Nanobody mutants against small ribosomal subunit protein bS6 of Rickettsia peacockii

Target, bS6: MSFYESVFIIRQDVSLNDIDKIVDDFAKIIKDNNGTIIKKEYWGLRTLAYKIGNNKKGHYYFLGLDITGNVKEELERKMKLNENIIRFLTIQADSISSEPSPILKNQSTENAPVIDVTINN

Starting nanobody and first template, numbered sequentially rather than by an antibody scheme: EVQLVESGGGLVKPGGSLRLSCAASGFPFITYDMAWFRQAPGKEREFVSKIYASGNTEYADSVKGRFTISRDNAKNSLYLQMNSLRAEDTAVYYCARYEPNGWDDSLIWGQGTLVTVSS

A model of the two together, with the target as the first chain:
Amino acid sequence: MSFYESVFIIRQDVSLNDIDKIVDDFAKIIKDNNGTIIKKEYWGLRTLAYKIGNNKKGHYYFLGLDITGNVKEELERKMKLNENIIRFLTIQADSISSEPSPILKNQSTENAPVIDVTINN
Amino acid sequence: EVQLVESGGGLVKPGGSLRLSCAASGFPFITYDMAWFRQAPGKEREFVSKIYASGNTEYADSVKGRFTISRDNAKNSLYLQMNSLRAEDTAVYYCARYEPNGWDDSLIWGQGTLVTVSS
């Protein structure tokens, strides 16, 4: 079990219902494999640092996780296969704060700073 | 500490309306999915409605079209507008907070408010 932070971006034109279904599917995988979601945050519809396909904006979603590396890889496989997810990044962390992420303290998703989710290894 | 305090229950005639409120404190309300459940005497607690942090909503079939869930993140408050009330809606109504995994077995409960639908 290790702590992971995962941010994924969903296509601008996806409904809130479908966004929540995607997240619920990930939550089920985590629960079924004895993992824990420590923090779950919808960051809203935000301007991308650069266009991805025809998307100038995307729905940002954050998960703070306590999972195995196998579960992390399964989640990333699901994200890669999901046509509605245009970008994702998952990194290992030393801990996951239970406090809301600073991005939510600004409270306006349309005026928030652009978040660059750059893929690393 | 996490607190959920329901209010707005009472006696109402069939066909009437009530609005329930839930004041939330001790946690960052805006990031949590919230719900209403109810429990009639002698029955198991049952799902009524859920509102996601995203604003997306779900309803039990028995209340769809009659009840409306909403939230006011600035006031840390959850609401349930109940219209066209029926005798079978009589129950203690509970405000609930999901843990981040989003499943019923992880709920944090308020103390409940009684709704009685009777002539």

All structures and binding effects described here are predicted by computation, and none has been measured.

1. Q: Rate S54→Y in the binder's CDR2: helps, hurts, or neutral?

A: It is predicted to hurt badly. S54 hydrogen-bonds to target D20 and rests against target Y42, whereas the mutant cannot be placed reliably. The tyrosine ring is probably too large for this space.

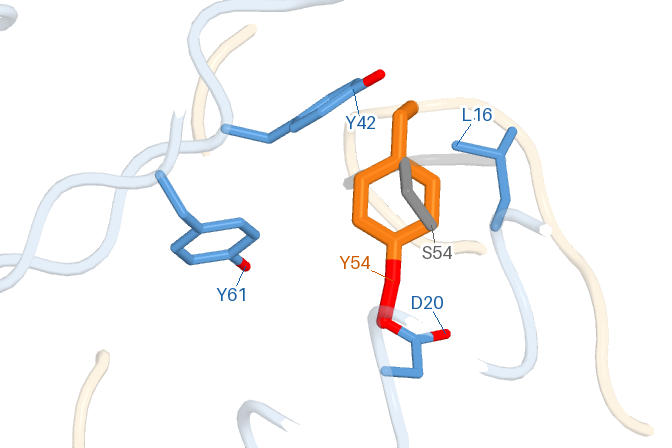
S54→Y near target L16, D20, Y42 and Y61, with the old side chain gray, the new one orange and target residues blue. Each close-up shows one of several predicted models, with close polar atoms joined by dashes; the discussion ignores those that don't recur across predictions.

2. Q: Would you expect D33→W in CDR1 to help the binder engage the target?

A: No, it should hinder engagement severely. D33 forms a salt bridge with target K40. Tryptophan replaces that charge with bulk, and either change could explain why no dependable binding mode emerges.

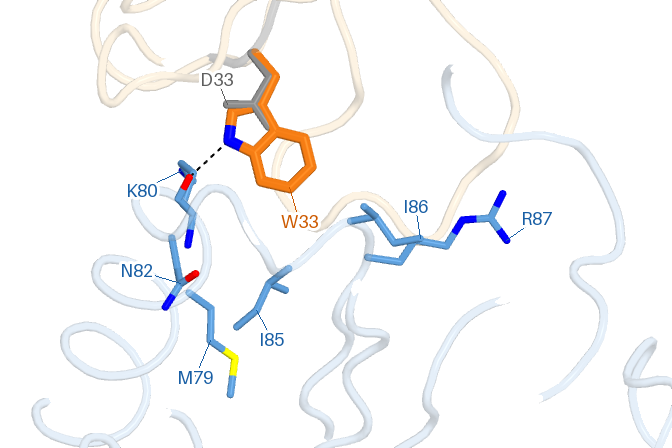
D33→W, with the old binder laid onto the new pose, near target M79, K80, N82, I85, I86 and R87.

3. Q: If T31→K were made in CDR1, would binding suffer?

A: Yes, predicted binding suffers greatly. T31 lies against target E41. Lysine might seem a natural partner for that glutamate, yet the mutant has no convincing fit, perhaps because the side chain is too long.

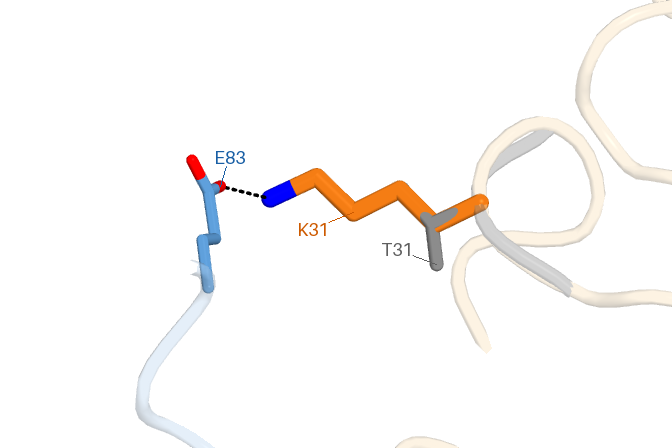
T31→K, with the old binder laid onto the new pose, beside target E83.

4. Q: Could W103→P in CDR3 boost affinity?

A: No, predicted affinity stays about level. W103 lies along target K28 and K31, while proline only grazes target D24. Binder Y52 loses its hydrogen bond to D24, but binder I30, D72 and A74 reach target L104, V114 and T109, respectively, which may offset the losses.

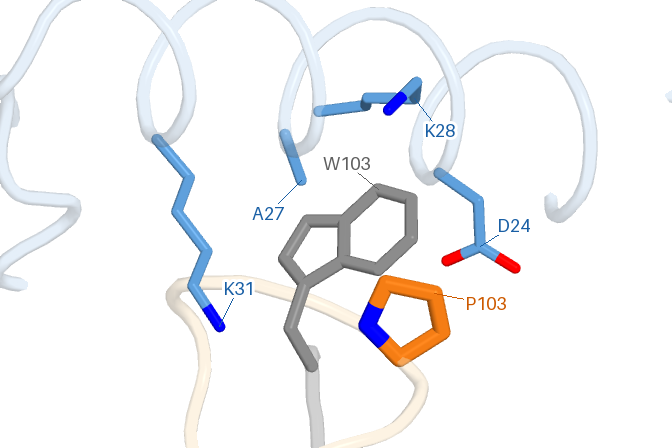
W103→P beside target D24, A27, K28 and K31.

5. Q: Claim: the CDR1 mutant P28→I binds better than the template. Agree or disagree?

A: Disagree; it is predicted to bind worse. Binder P28 sits against target P100, and with isoleucine the placement becomes uncertain. Both side chains are nonpolar, so proline's shape or its stiffening of the loop may be what matters.

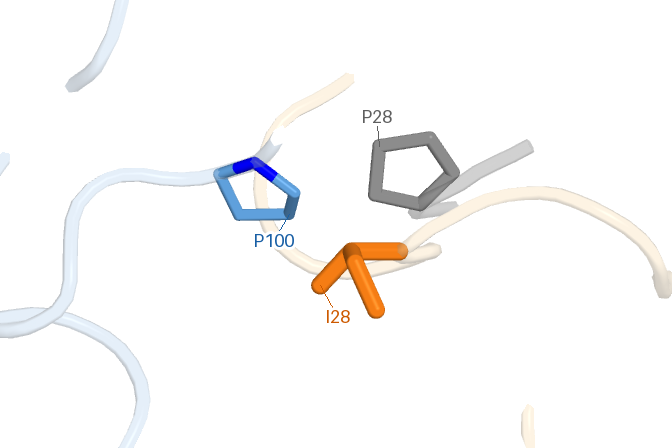
P28→I beside target P100.

6. Q: Would P100→V in the binder's CDR3 make it better?

A: Probably not; predicted binding looks unchanged. Proline touches target I37 and I38, while valine keeps I37 and adds a backbone hydrogen bond to target K40. Binder I30 meets target L104, binder W103 leaves target K28 and K31 for D24, and binder Y52 loses its bond to D24. These trades seem to cancel.

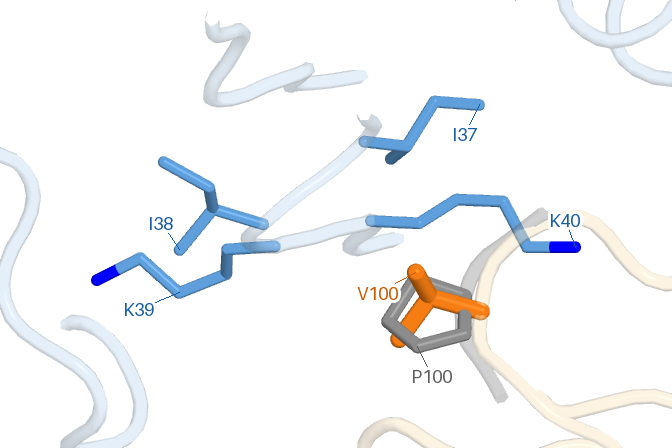
Binder P100→V beside target I37, I38, K39 and K40.

7. Q: Rate N56→H in CDR2: helps, hurts, or neutral?

A: Roughly neutral, as computed. Like asparagine, histidine touches target L16 and N17 and hydrogen-bonds to target D20, and it adds a bond to N17. The binder shifts, gaining contacts with target L104, S108 and N111 but losing CDR3 contacts, including the salt bridge from its D105 to target K31. That cost may balance the gains.

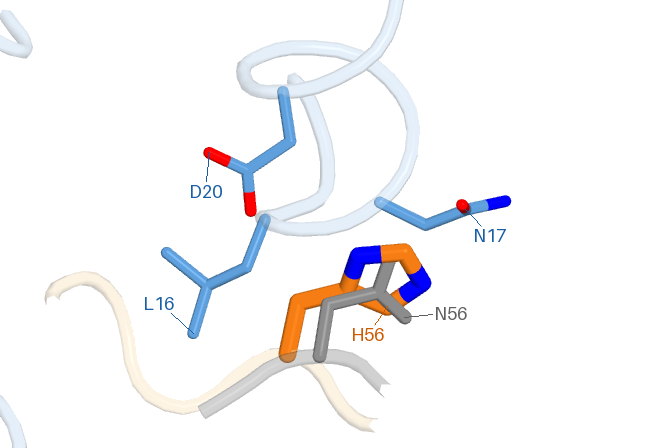
N56→H beside target L16, N17 and D20.

8. Q: Would you expect S54→T in CDR2 to help the binder engage the target?

A: Yes, it is predicted to help greatly, and this mutant becomes the template. Threonine keeps serine's hydrogen bond to target D20 and its contact with target Y42, and now also presses against D20. The added methyl group plausibly fills a small gap and steadies the hydroxyl, though the visible change is modest for so large a gain.

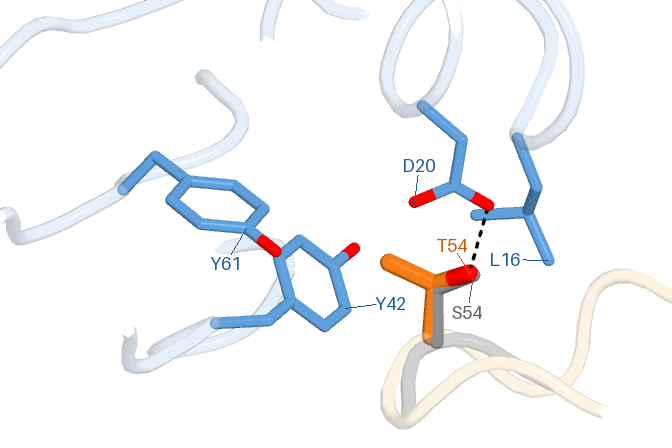
S54→T among target L16, D20, Y42 and Y61.

9. Q: If N56→R were made in this template's CDR2, would binding suffer?

A: Yes, modelled binding falls sharply. N56 fits against target L16 and N17 and bonds to target D20, but the mutant yields no trustworthy complex. Arginine could in principle pair with D20, yet may be too long for a site that accepts histidine.

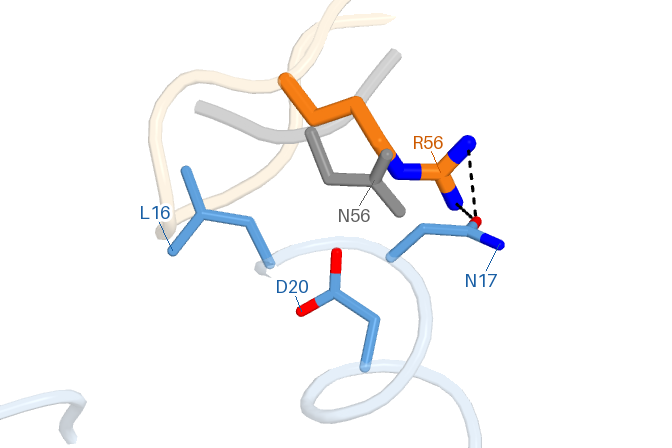
N56→R near target L16, N17 and D20.

10. Q: Could Y52→W in CDR2 boost affinity?

A: No, it is expected to reduce it. Either ring rests on target D20, and the mutant even adds a hydrogen bond from binder N56 to target N17 and a contact between binder N101 and target T36. The contacts do not explain the decline.

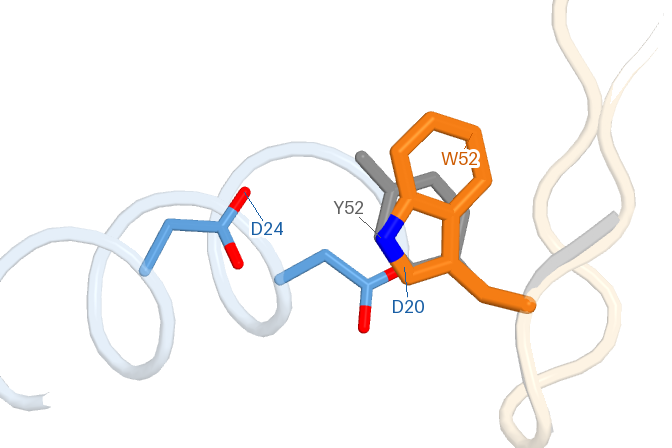
Y52→W beside target D20 and D24.

11. Q: Claim: the CDR3 mutant P100→Q binds better than the template. Agree or disagree?

A: Disagree; predicted binding is far worse. Glutamine lies against target K40 instead of target I37, and binder N101 loses its packing against I37 too. The binder moves, bringing its I30 to target T109 and its I51 to target D116 and V117. A long polar side chain seems ill suited to the nonpolar patch at I37.

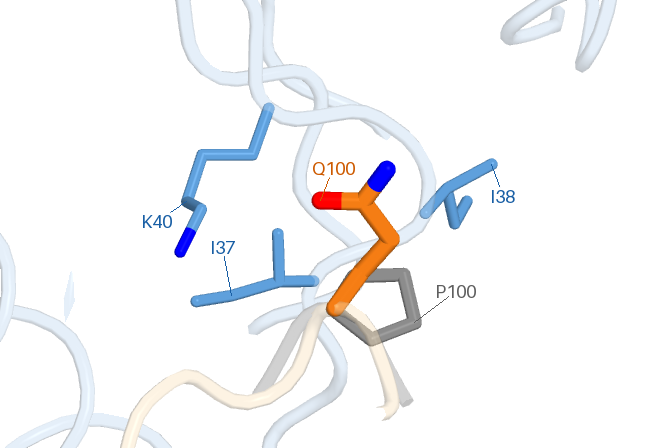
Binder P100→Q near target I37, I38 and K40.

12. Q: Would D33→K in CDR1 make the binder better?

A: Probably not; it looks far worse in the prediction. The salt bridge to target K40 gives way to a likely repulsion between lysines, and no reliable arrangement is found. Together with D33→W, this suggests that the negative charge matters.

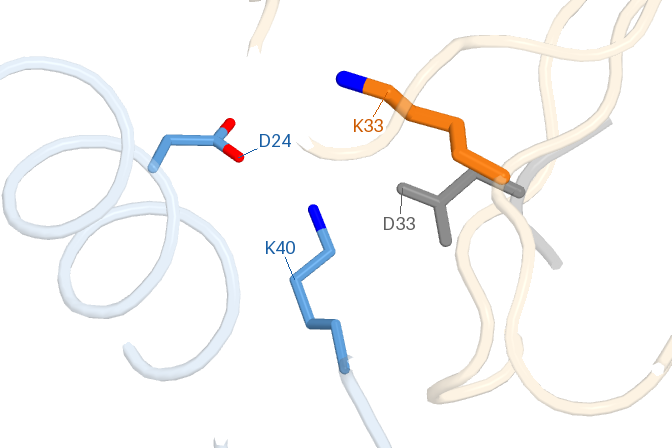
D33→K near target D24 and K40.

13. Q: Rate P100→L in the binder's CDR3: helps, hurts, or neutral?

A: It is predicted to hurt. As valine does, leucine keeps target I37 and makes a backbone hydrogen bond to target K40. CDR1 gains contacts with target P100 and L104, but binder N101 no longer rests against I37. Leucine's greater size may unsettle the loop, although valine's result comes from a different template.

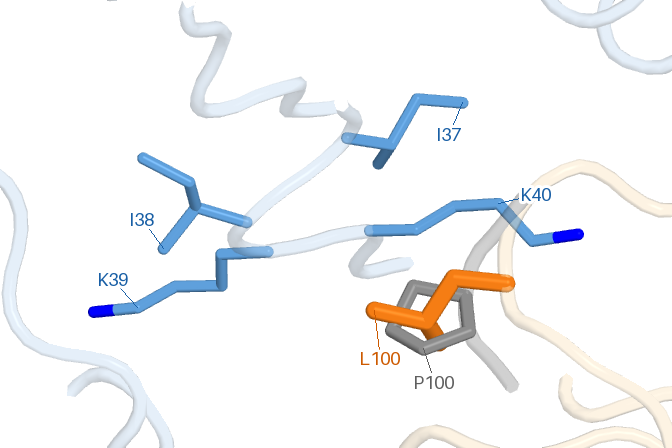
Binder P100→L beside target I37, I38, K39 and K40.

14. Q: Would you expect N56→G in CDR2 to help the binder engage the target?

A: Yes, a slight gain is predicted, and the mutation joins S54→T in the template. Glycine gives up the hydrogen bond to target D20 and only brushes target L16, N17 and D20. In exchange, binder T54 reaches L16 and binder T57 makes a backbone hydrogen bond to N17. Removing the side chain may let its neighbours settle closer.

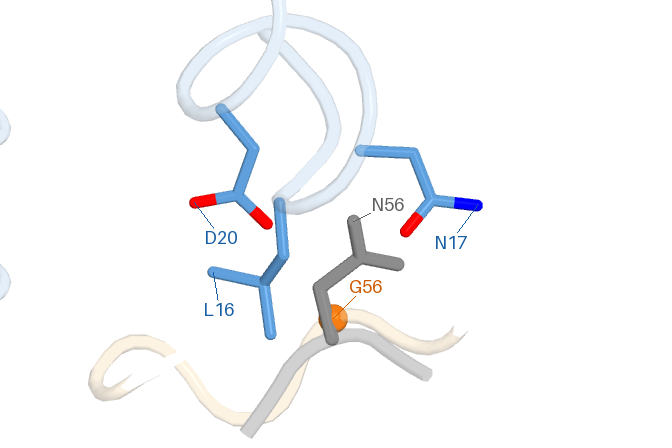
N56→G beside target L16, N17 and D20.

15. Q: If A53→I were made in CDR2, would binding suffer?

A: No, predicted binding improves, and the mutation is kept. Alanine scarcely reaches target Y42, whereas isoleucine nestles against target K40, E41, Y42 and Y61. Binder T54 also gains target Y61, and binder T31 gains target P100. The larger nonpolar side chain probably fills a hollow lined by the tyrosine rings and the carbon portions of the charged residues.

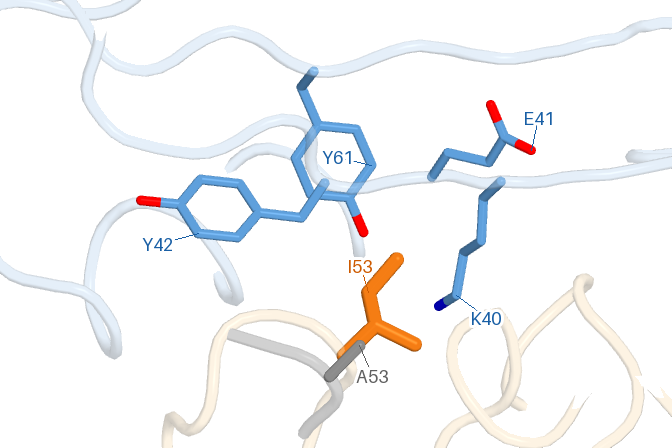
A53→I among target K40, E41, Y42 and Y61.

The best design of the series carries A53→I, S54→T and N56→G, and is predicted to bind far better than the start: EVQLVESGGGLVKPGGSLRLSCAASGFPFITYDMAWFRQAPGKEREFVSKIYITGGTEYADSVKGRFTISRDNAKNSLYLQMNSLRAEDTAVYYCARYEPNGWDDSLIWGQGTLVTVSS

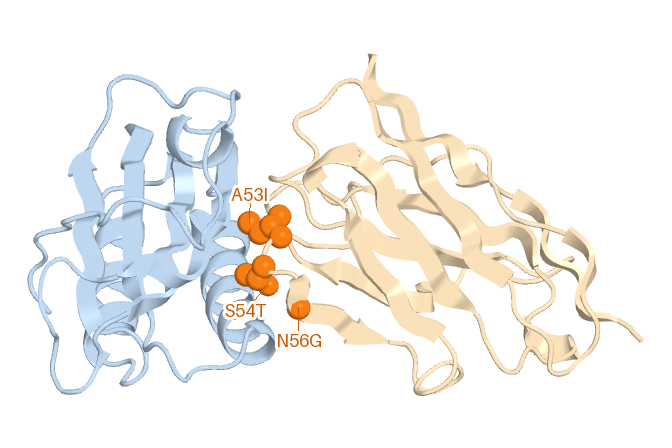
The final complex, with the target pale blue, the binder pale orange and the side chains that differ from the start as orange spheres.

Against bS6, the predictions favor a CDR2 fitted closely to target L16, N17, D20, Y42 and Y61. In the binder, that means a branched nonpolar side chain at 53, threonine's hydroxyl and methyl at 54, and tyrosine rather than tryptophan at 52. Position 56 tolerates asparagine or histidine, with glycine slightly ahead of asparagine.

In CDR1 they favor an acidic residue at 33 facing target K40, along with P28 and T31. In CDR3, position 100 suits a compact nonpolar residue, proline or valine, against target I37. Binder W103 and D105 both meet target K31, but those contacts appear replaceable by others.

The predictions argue against large aromatic rings at binder positions 33 and 54, long positive side chains at 31, 33 and 56, isoleucine at 28, and glutamine or leucine at 100. An opposite charge nearby on the target is not enough reason to add a charged residue.